Biochemist: The target is an HTH LytTR-type domain-containing protein, with this sequence: MTQQIRLLDRDGNPCTVNIEDLITIKPTSDGPVFYTKDGMYFYPTTLDELLILFKEIGFERLDRTNLVNLNHVKAFDPKARKVYFEQPWSKDSKFATVSEANMNKVEHLAKEENAKYKAFPRPSLFWKK

The starting design is a 91-residue minibinder: SEEELEREIERLLRILERDNRVMMRVARAAAPFLSPDTKSLFKRYKNAVKLLREPPKAFNLRSVIRFLRLFIKAQRRFIRHLERILRNGGR

Predicted complex (target, then binder):
């Protein structure tokens, strides 16, 4: 059974979103924004408050400016301290930043990734940072 | 027990609704003095109350309680901010 949550759309109206589709949460001047592959949704709390709920479904804080659903992370570049949601990734691929203090949360992905894949087609992600 | 957690959630939801009524009243009184950013934040708190009337079922009840307590604390901080605007916006 697909788990769902109610979020706000751009117009401030409630809408239903599959939790599995949520990739990142980032702060904006209008409050936190949830990103899916194709959409943006709003929930007017703080990243710290949202983490209380979303940690149990796979979200982690990787930097001051994000919560990232680790179930969607496909690659980690430890030199640039970026996670990517596709493999292989390129300069144009969507990413989220990782502070030095949070690298331990994703370091295992760099090792597994390097051993497996280089030439897969990638989905397009619509945001950076 | 699960029943105790559900009763606590119900209690927190009643507080949330009471606080929302206070927030609406203060915001109405302060309306001539609100910046666009404050109006946007007010809309977000108002809309959040709409979402939280039915707490998310996907989450552990203890996590929902902790979230609601922190949300109510943040809501009350925003209400105090509105009250300061009202006091200062008059002069």
């Amino acid at each position: 059974m697909t788990q769902q949550i109610r979020l706000l759309d751009r117009d401030g109206n409630p809408c239903t979103v599959n939790i599995e589709d949520l990739i990142t949460i980032k702060p904006t001047s209008d409050g936190p924004v949830f990103y899916t592959k194709d959409g943006m949704y709003f929930y007017p709390t703080t990243l710290d408050e949202l983490l209380i709920l979303f940690k149990e479904i796979g979200f982690e804080r990787l930097d001051r400016t994000n919560l990232v659903n680790l179930n969607h992370v496909k690659a980690f570049d430890p030199k640039a301290r970026k996670v990517y949601f596709e493999q292989p990734w390129s300069k144009d691929s969507k990413f989220a930043t990782v502070s030095e203090a949070n690298m331990n949360k994703v370091e295992h992905l760099a090792k597994e990734e390097n051993a497996k894949y280089k030439a897969f087609p990638r989905p397009s992600l619509f945001w950076k940072k | 027990s699960e029943e105790e957690l559900e009763r606590e959630i119900e209690r927190l939801l009643r507080i949330l609704e009471r606080d929302n009524r206070v927030m609406m009243r203060v915001a109405r009184a302060a309306a001539p003095f609100l910046s666009p950013d404050t109006k946007s934040l007010f809309k977000r708190y108002k809309n959040a109350v709409k979402l939280l009337r039915e707490p998310p079922k996907a989450f552990n009840l203890r996590s929902v309680i902790r979230f609601l307590r922190l949300f109510i604390k943040a809501q009350r901080r925003f209400i105090r901010h509105l009250e300061r605007i009202l006091r200062n916006g008059g002069r």

Where do they meet?

Structural biologist: The binder's second helix lies across the target's R6, L8, Y43 and P44 and reaches a target loop carrying D30. The binder's following loop and third helix cover the target's I5 and a helical stretch where hydrophobic I52, L53, F54 and I57 sit beside acidic E49 and E56. All structures and binding effects here are computed predictions, with no experimental measurements behind them. Each mutant is compared with the parent, the best design up to that point.

Biochemist: Is S to F at position 63 predicted to raise, lower or preserve binding?

Structural biologist: S63, in the binder's third helix, only grazes the target's I52, L53 and E56. The replacement is predicted to lower binding sharply. No reliable bound arrangement emerges, perhaps because a phenyl ring needs more room than the target's helix leaves.

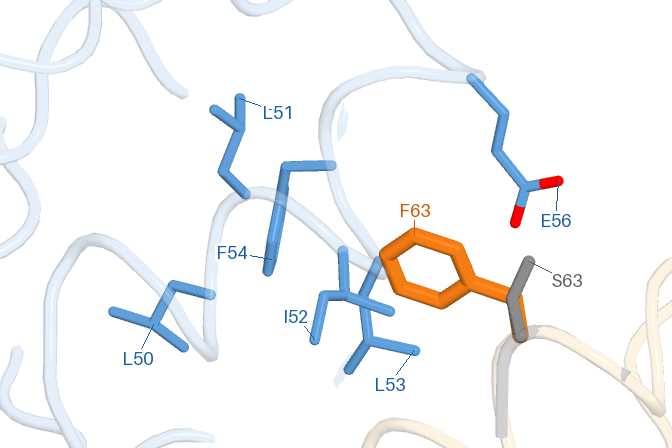
S to F at position 63, overlaid on the parent's pose near target L50 to F54 and E56, with the old side chain gray, the new one orange and target residues blue. Dashes in these pictures mark polar contacts in a single prediction; the text counts only contacts that most of the models share.

Biochemist: True or false: K to R at position 39 would outperform the parent.

Structural biologist: K39, in the second helix, has no lasting contact with the target. False, the two are predicted to tie. Arginine finds no partner either, so exchanging these positive side chains probably leaves the interface alone.

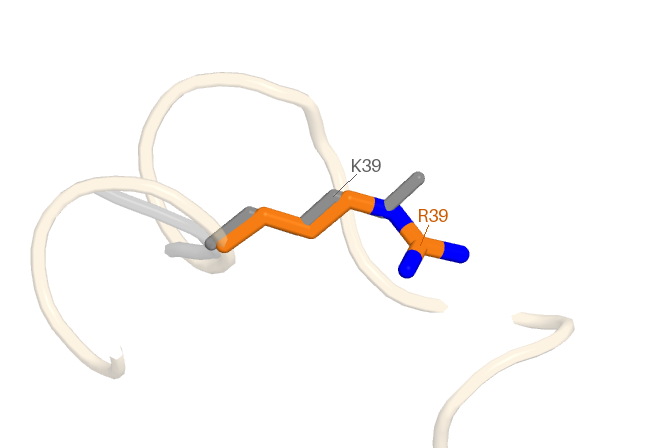
K to R at position 39, with the parent overlaid on the new pose and no target residue near enough to draw.

Biochemist: Is D to R at position 37, with S to R at position 40, predicted to be affinity-enhancing, reducing or neutral?

Structural biologist: Both lie in the second helix, where D37 has no steady partner and S40 hydrogen-bonds to target D30. The pair is predicted to enhance affinity, and this mutant becomes the parent. Both arginines form salt bridges with D30, and R37 also bonds to the backbone of target S29. The binder shifts, bringing its K43 to the backbone of target D11 and its R44 against target L8 and F42, while some other packing is lost. Positive charge plausibly suits this acidic loop, though neither replacement can be credited alone.

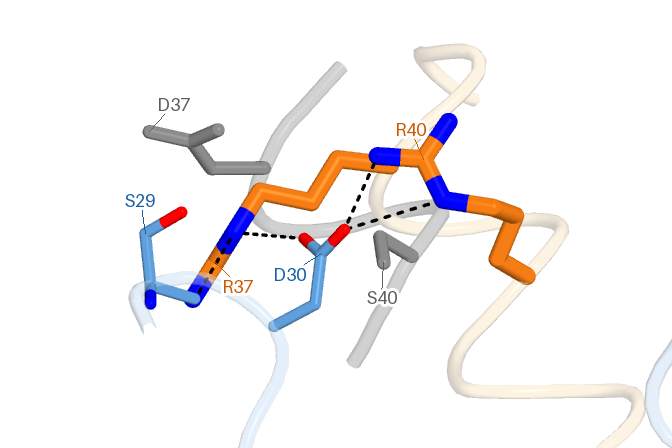
D to R at position 37 and S to R at position 40, with target S29 and D30.

Biochemist: Would L to T at position 51, with L to A at position 70, be expected to raise or lower binding?

Structural biologist: L51, in the second helix, rests against target R6, L7, L8 and P14, and L70, in the third, against target E49 and I52. The pair is predicted to lower binding greatly. The mutant has no dependable pose. Shrinking both leucines may remove too much hydrophobic surface, but this comparison cannot separate their effects.

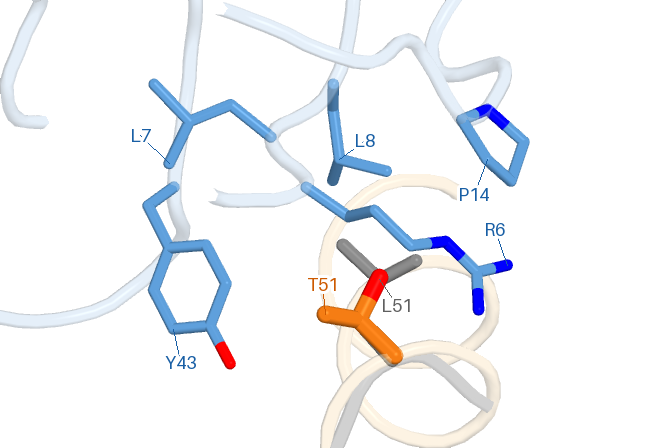
L to T at position 51, overlaid on the parent's pose beside target R6, L7, L8, P14 and Y43.

Biochemist: Does N to S at position 60 raise, lower or preserve predicted binding?

Structural biologist: N60, in the binder's loop, hydrogen-bonds to target E56 through both backbone and side chain. The replacement raises predicted binding and is carried forward. Serine makes the same kinds of bond, while binder Y45 loses its bond to the backbone of target P44. These contacts do not explain the gain.

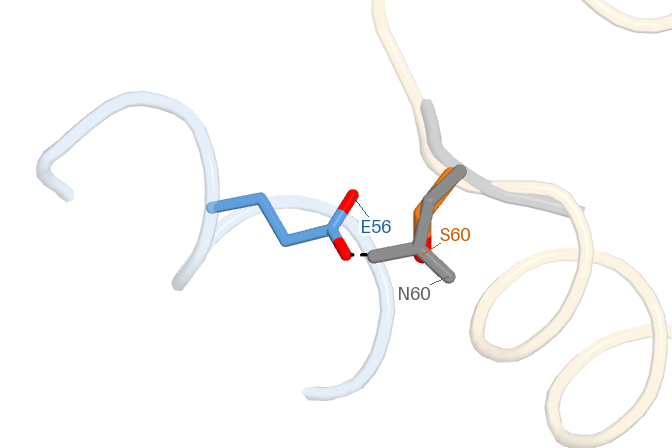
N to S at position 60, with target E56.

Biochemist: True or false: A to G at position 48, with R to H at position 77, would beat the parent.

Structural biologist: A48, in the second helix, nestles against target Y43 and P44, while R77, in the third, forms a salt bridge with target E49. False, it is predicted to fall far short. Glycine only brushes target L8 and Y43, histidine has no stable contact, and binder R44 loses its bridge to target D30. Lost packing, a helix loosened by glycine and lost charge pairing could each contribute.

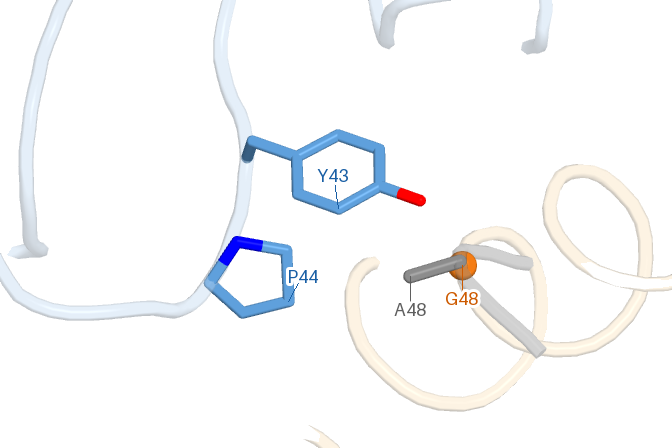
A to G at position 48, with target Y43 and P44.

Biochemist: How would you categorise the predicted effect on affinity of S to D at position 60?

Structural biologist: S60 holds target E56 through backbone and side-chain hydrogen bonds. The replacement is computed to be affinity-reducing. The backbone bond survives, but aspartate puts a negative charge beside E56, and binder F59 loses touch with target I57. Repulsion between the acids is the likely cause.

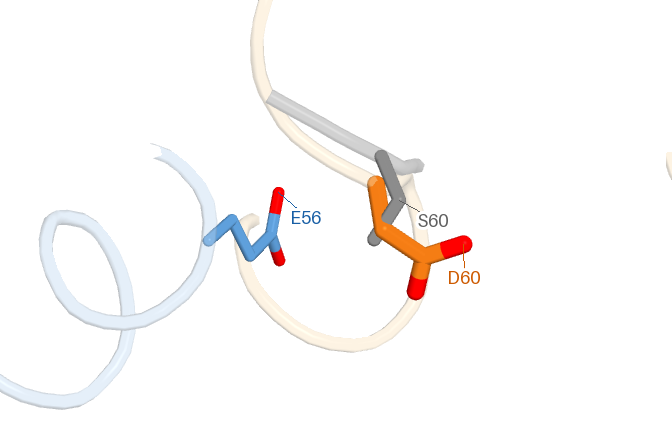
S to D at position 60, with target E56.

Biochemist: Relative to the parent, would R to L at position 44 be expected to raise or lower binding?

Structural biologist: R44, in the second helix, lies against target L8, F42 and P44, and engages both the backbone and the charge of target D30. Neither, as predicted binding is about unchanged. Leucine keeps the L8 and P44 contacts, binder R40 gains a bond to the backbone of target R10, and binder N47 and L51 add packing. These gains may offset the lost salt bridge. The parent keeps arginine.

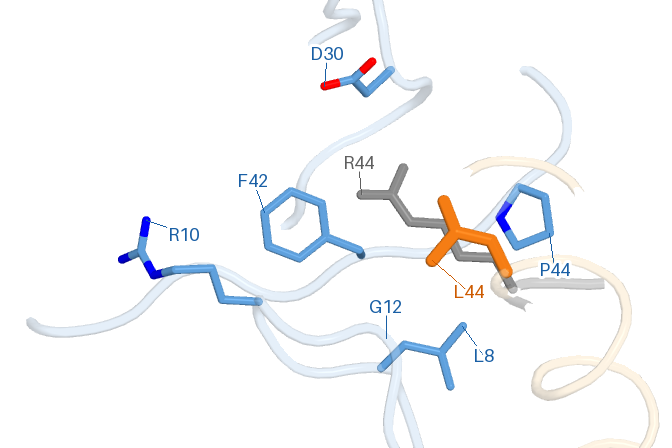
R to L at position 44, with target L8, R10, G12, D30, F42 and P44.

Biochemist: Does F to Y at position 59 raise, lower or preserve computed binding?

Structural biologist: F59 reaches from the binder's loop into a hydrophobic patch formed by target I5, L53, F54 and I57. Tyrosine lowers predicted binding greatly. The mutant cannot be placed with confidence, possibly because the added hydroxyl would be buried without a hydrogen-bonding partner.

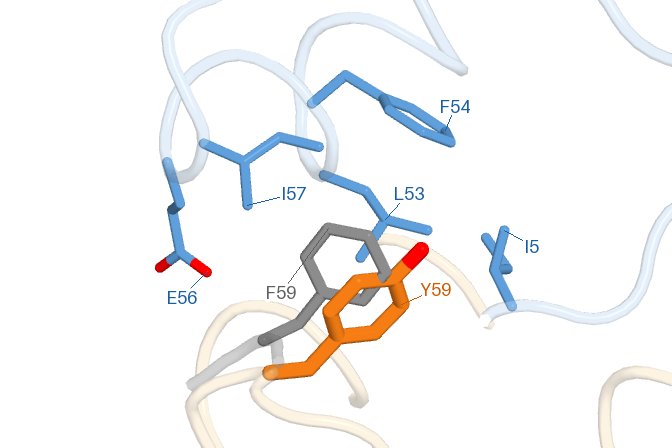
F to Y at position 59, overlaid on the parent's pose beside target I5, L53, F54, E56 and I57.

Biochemist: True or false: F to H at position 71 would outperform the parent.

Structural biologist: F71, in the third helix, leans on target Y43 and T45. False, they come out about level in the predictions. Histidine still touches Y43 and adds a hydrogen bond to it, and new contacts appear elsewhere, including binder P56 with target I19. This partly polar spot seems to accept either ring.

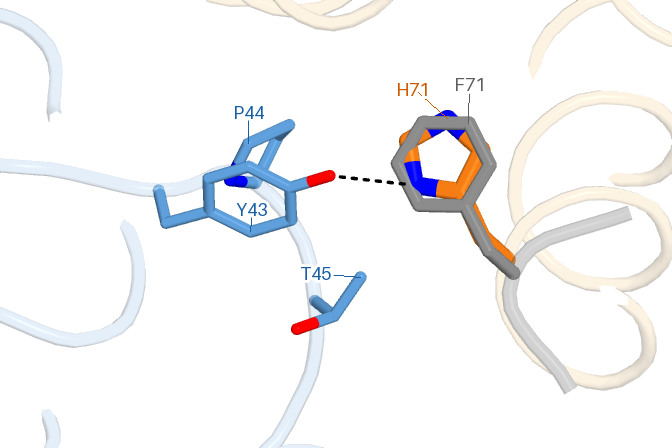
F to H at position 71, with target Y43, P44 and T45.

Biochemist: Is R to N at position 37 modelled as affinity-enhancing, reducing or neutral?

Structural biologist: In this parent, R37 hydrogen-bonds to the backbone of target S29. The replacement is predicted to reduce affinity. Asparagine makes no lasting contact, and binder R44 loses its bridge to target D30. Arginine's reach and charge probably both help beside this loop.

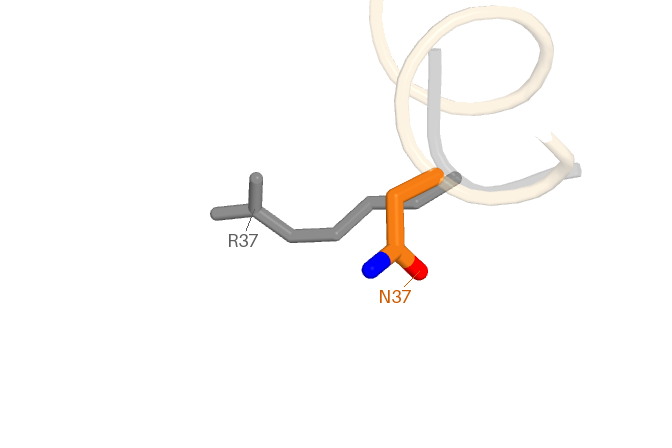
R to N at position 37, with the parent overlaid on the new pose and no target residue near enough to draw.

Biochemist: Would K to R at position 43 be expected to raise or lower binding?

Structural biologist: The binder's K43, in the second helix, lies along target D11 and G12, bonding to the D11 backbone and to target N13. The replacement is expected to lower binding by a wide margin. Arginine keeps none of those contacts, and the binder shifts, losing the links from its R37 to target S29 and its R44 to the charge of target D30. Since both side chains are positive, the likely problem is shape: the broad guanidinium group may not fit where lysine's compact tip does.

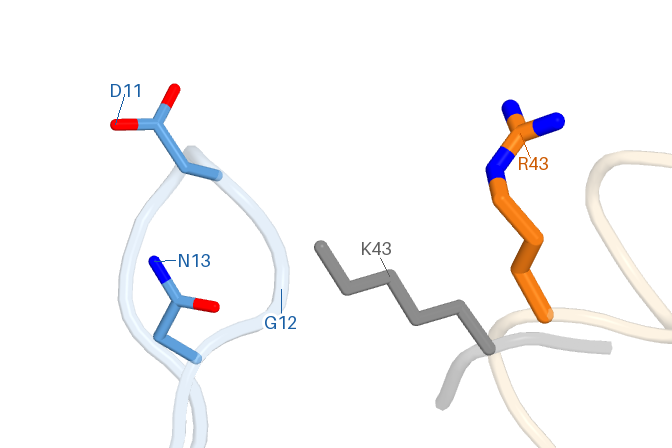
K to R at position 43, with target D11, G12 and N13.

Biochemist: Is A to R at position 74 predicted to raise, lower or preserve binding?

Structural biologist: A74, in the third helix, scarcely reaches target T45 and E49. Arginine raises predicted binding, and this mutant becomes the parent. R74 lies against both residues and forms a salt bridge with E49, which binder R77 gives up. Binder A48 and A58 also gain backbone hydrogen bonds to target Y43 and Q3, respectively. Position 74 may be the better place from which to meet E49, combining packing with charge pairing.

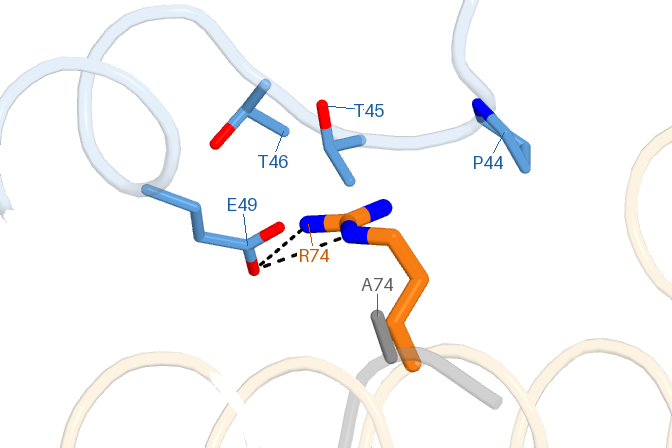
A to R at position 74, with target P44, T45, T46 and E49.

Biochemist: True or false: K to E at position 57 would beat the parent.

Structural biologist: K57, in the loop, just skims target Q3. False, a tie is predicted. Glutamate touches Q3 just as lightly, suggesting that this position is too peripheral for its charge to matter.

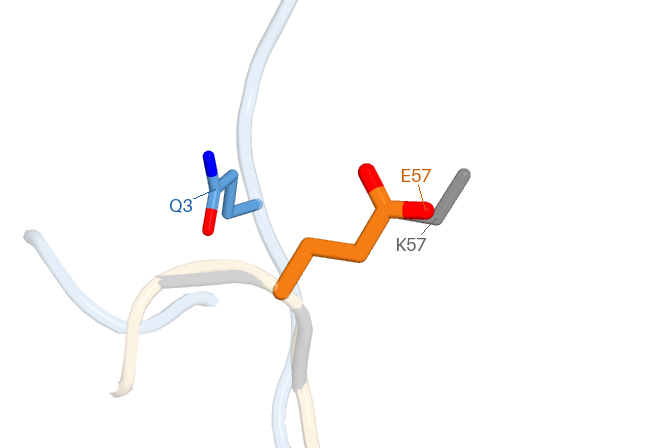
K to E at position 57, with target Q3.

Biochemist: Which category fits F to I at position 59: enhancing, reducing or neutral?

Structural biologist: F59 still sits among target I5, L53, F54 and I57. The replacement is modelled as affinity-neutral. Isoleucine retains only the L53 contact, so the contacts alone do not explain the tie. Taken with tyrosine, it suggests that staying nonpolar matters more here than being aromatic. The parent keeps phenylalanine.

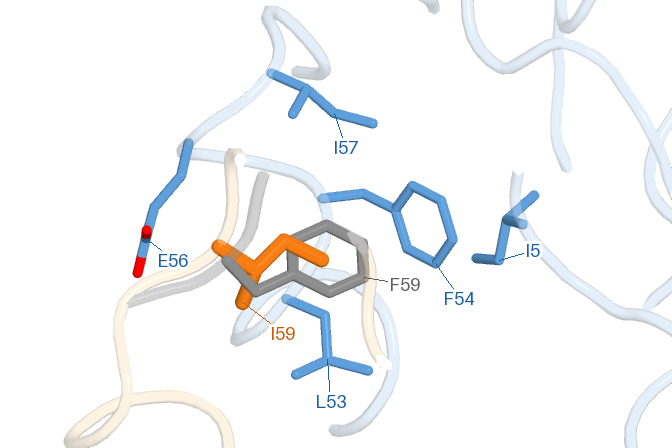
F to I at position 59, with target I5, L53, F54, E56 and I57.

Biochemist: Relative to the parent, is S to K at position 60 predicted to raise or lower binding?

Structural biologist: S60 still bonds to target E56 through backbone and side chain. Neither, as computed binding stays about the same. Lysine keeps the backbone bond and rests against E56 without forming a salt bridge. That packing may make up for serine's lost side-chain bond, without the repulsion aspartate appears to bring.

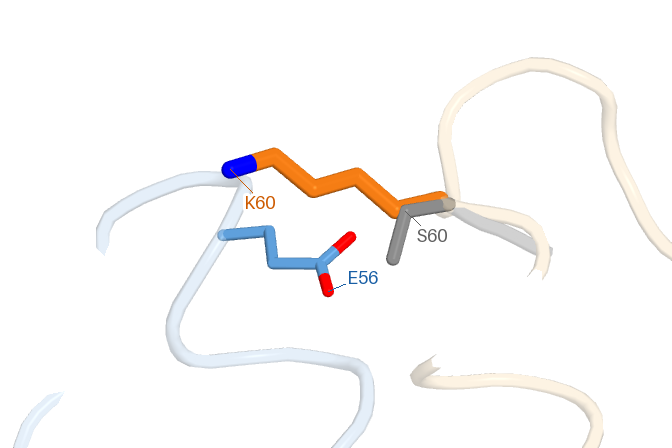
S to K at position 60, with target E56.

Biochemist: Does A to I at position 58 raise, lower or preserve modelled binding?

Structural biologist: A58, in the loop, hydrogen-bonds through its backbone to target Q3. The replacement is predicted to preserve binding. Isoleucine exchanges that bond for packing against target Q3 and I57, apparently an even trade.

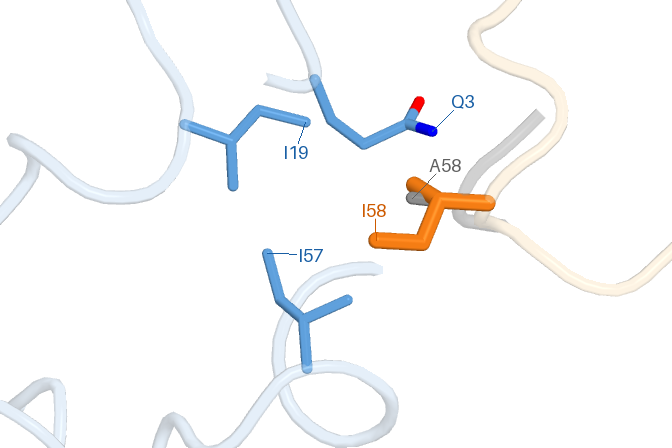
A to I at position 58, with target Q3, I19 and I57.

Biochemist: True or false: L to T at position 51, on its own, would outperform the parent.

Structural biologist: The binder's L51 covers target R6, L7, L8 and P14. True, the mutant is predicted to bind better, and it becomes the parent. Threonine keeps the R6 contact and hydrogen-bonds to target Y43, while binder F67 gains contact with target L50. A well-placed hydroxyl seems to outweigh the lost packing. This casts suspicion on L to A at position 70 in the earlier pair, although the parent has also changed since then.

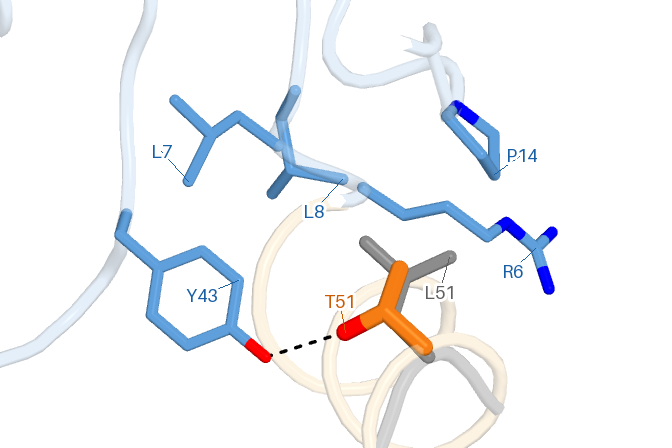
L to T at position 51, with target R6, L7, L8, P14 and Y43.

Biochemist: In this parent, is S to F at position 63 expected to be affinity-enhancing, reducing or neutral?

Structural biologist: S63 now hydrogen-bonds to target E56. The replacement is predicted to reduce affinity severely. Phenylalanine touches target L53 but loses the E56 bond, and distant links also break, including binder K43 to target N13. As before, the ring is probably too bulky for this spot.

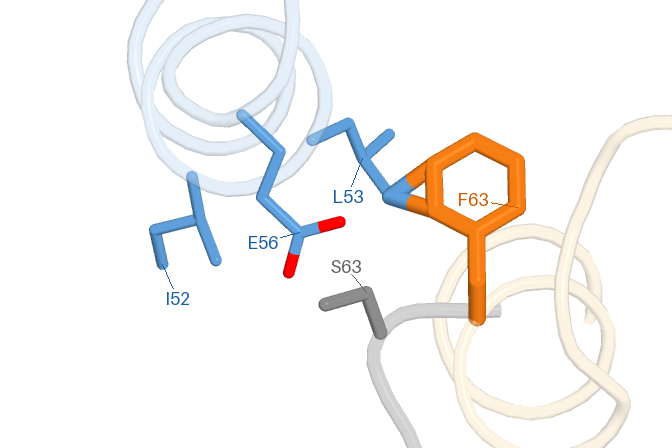
S to F at position 63, with target I52, L53 and E56.

Biochemist: Which design ranks best overall?

Structural biologist: It is the current parent: SEEELEREIERLLRILERDNRVMMRVARAAAPFLSPRTKRLFKRYKNAVKTLREPPKAFSLRSVIRFLRLFIKRQRRFIRHLERILRNGGR

It carries D to R at position 37, S to R at 40, L to T at 51, N to S at 60 and A to R at 74. It is predicted to bind far better than the starting design, and its interface is modelled with confidence.

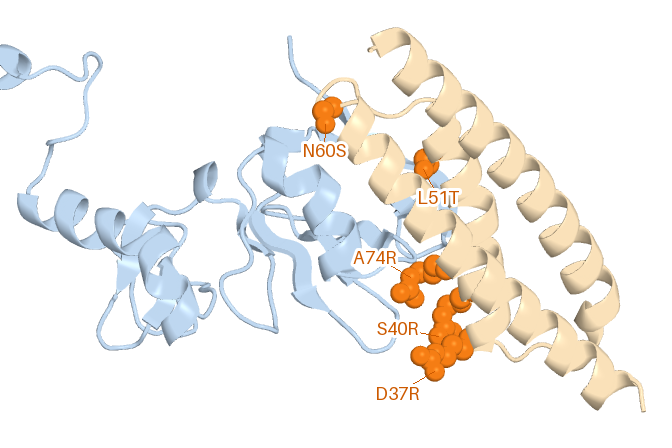
The whole final complex, with the target pale blue, the binder pale orange and side chains that differ from the start as orange spheres.

Biochemist: So what does this target want from a binder?

Structural biologist: The predictions favor long, positive side chains facing its acidic regions: binder R37 and R40 at target S29 and D30, and binder R74 at target E49. Beside target D11 and N13, they strongly prefer lysine to arginine at binder position 43.

They also favor nonpolar cover for the target's helical patch, with phenylalanine or isoleucine at binder position 59. Binder F67 and L70 pack there too, and binder A48 fits against target Y43 and P44, though no mutant isolates their contributions. Small hydroxyl-bearing residues complete the interface, with binder T51 bonding to target Y43, and binder S60 and S63 to target E56. Lysine serves about as well at 60, and binder positions 39, 44, 57, 58 and 71 tolerate the replacements tried.

The predictions argue against a bulky ring at binder position 63, tyrosine at 59, aspartate at 60 and asparagine at 37, and against pairing glycine at 48 with histidine at 77, or threonine at 51 with alanine at 70.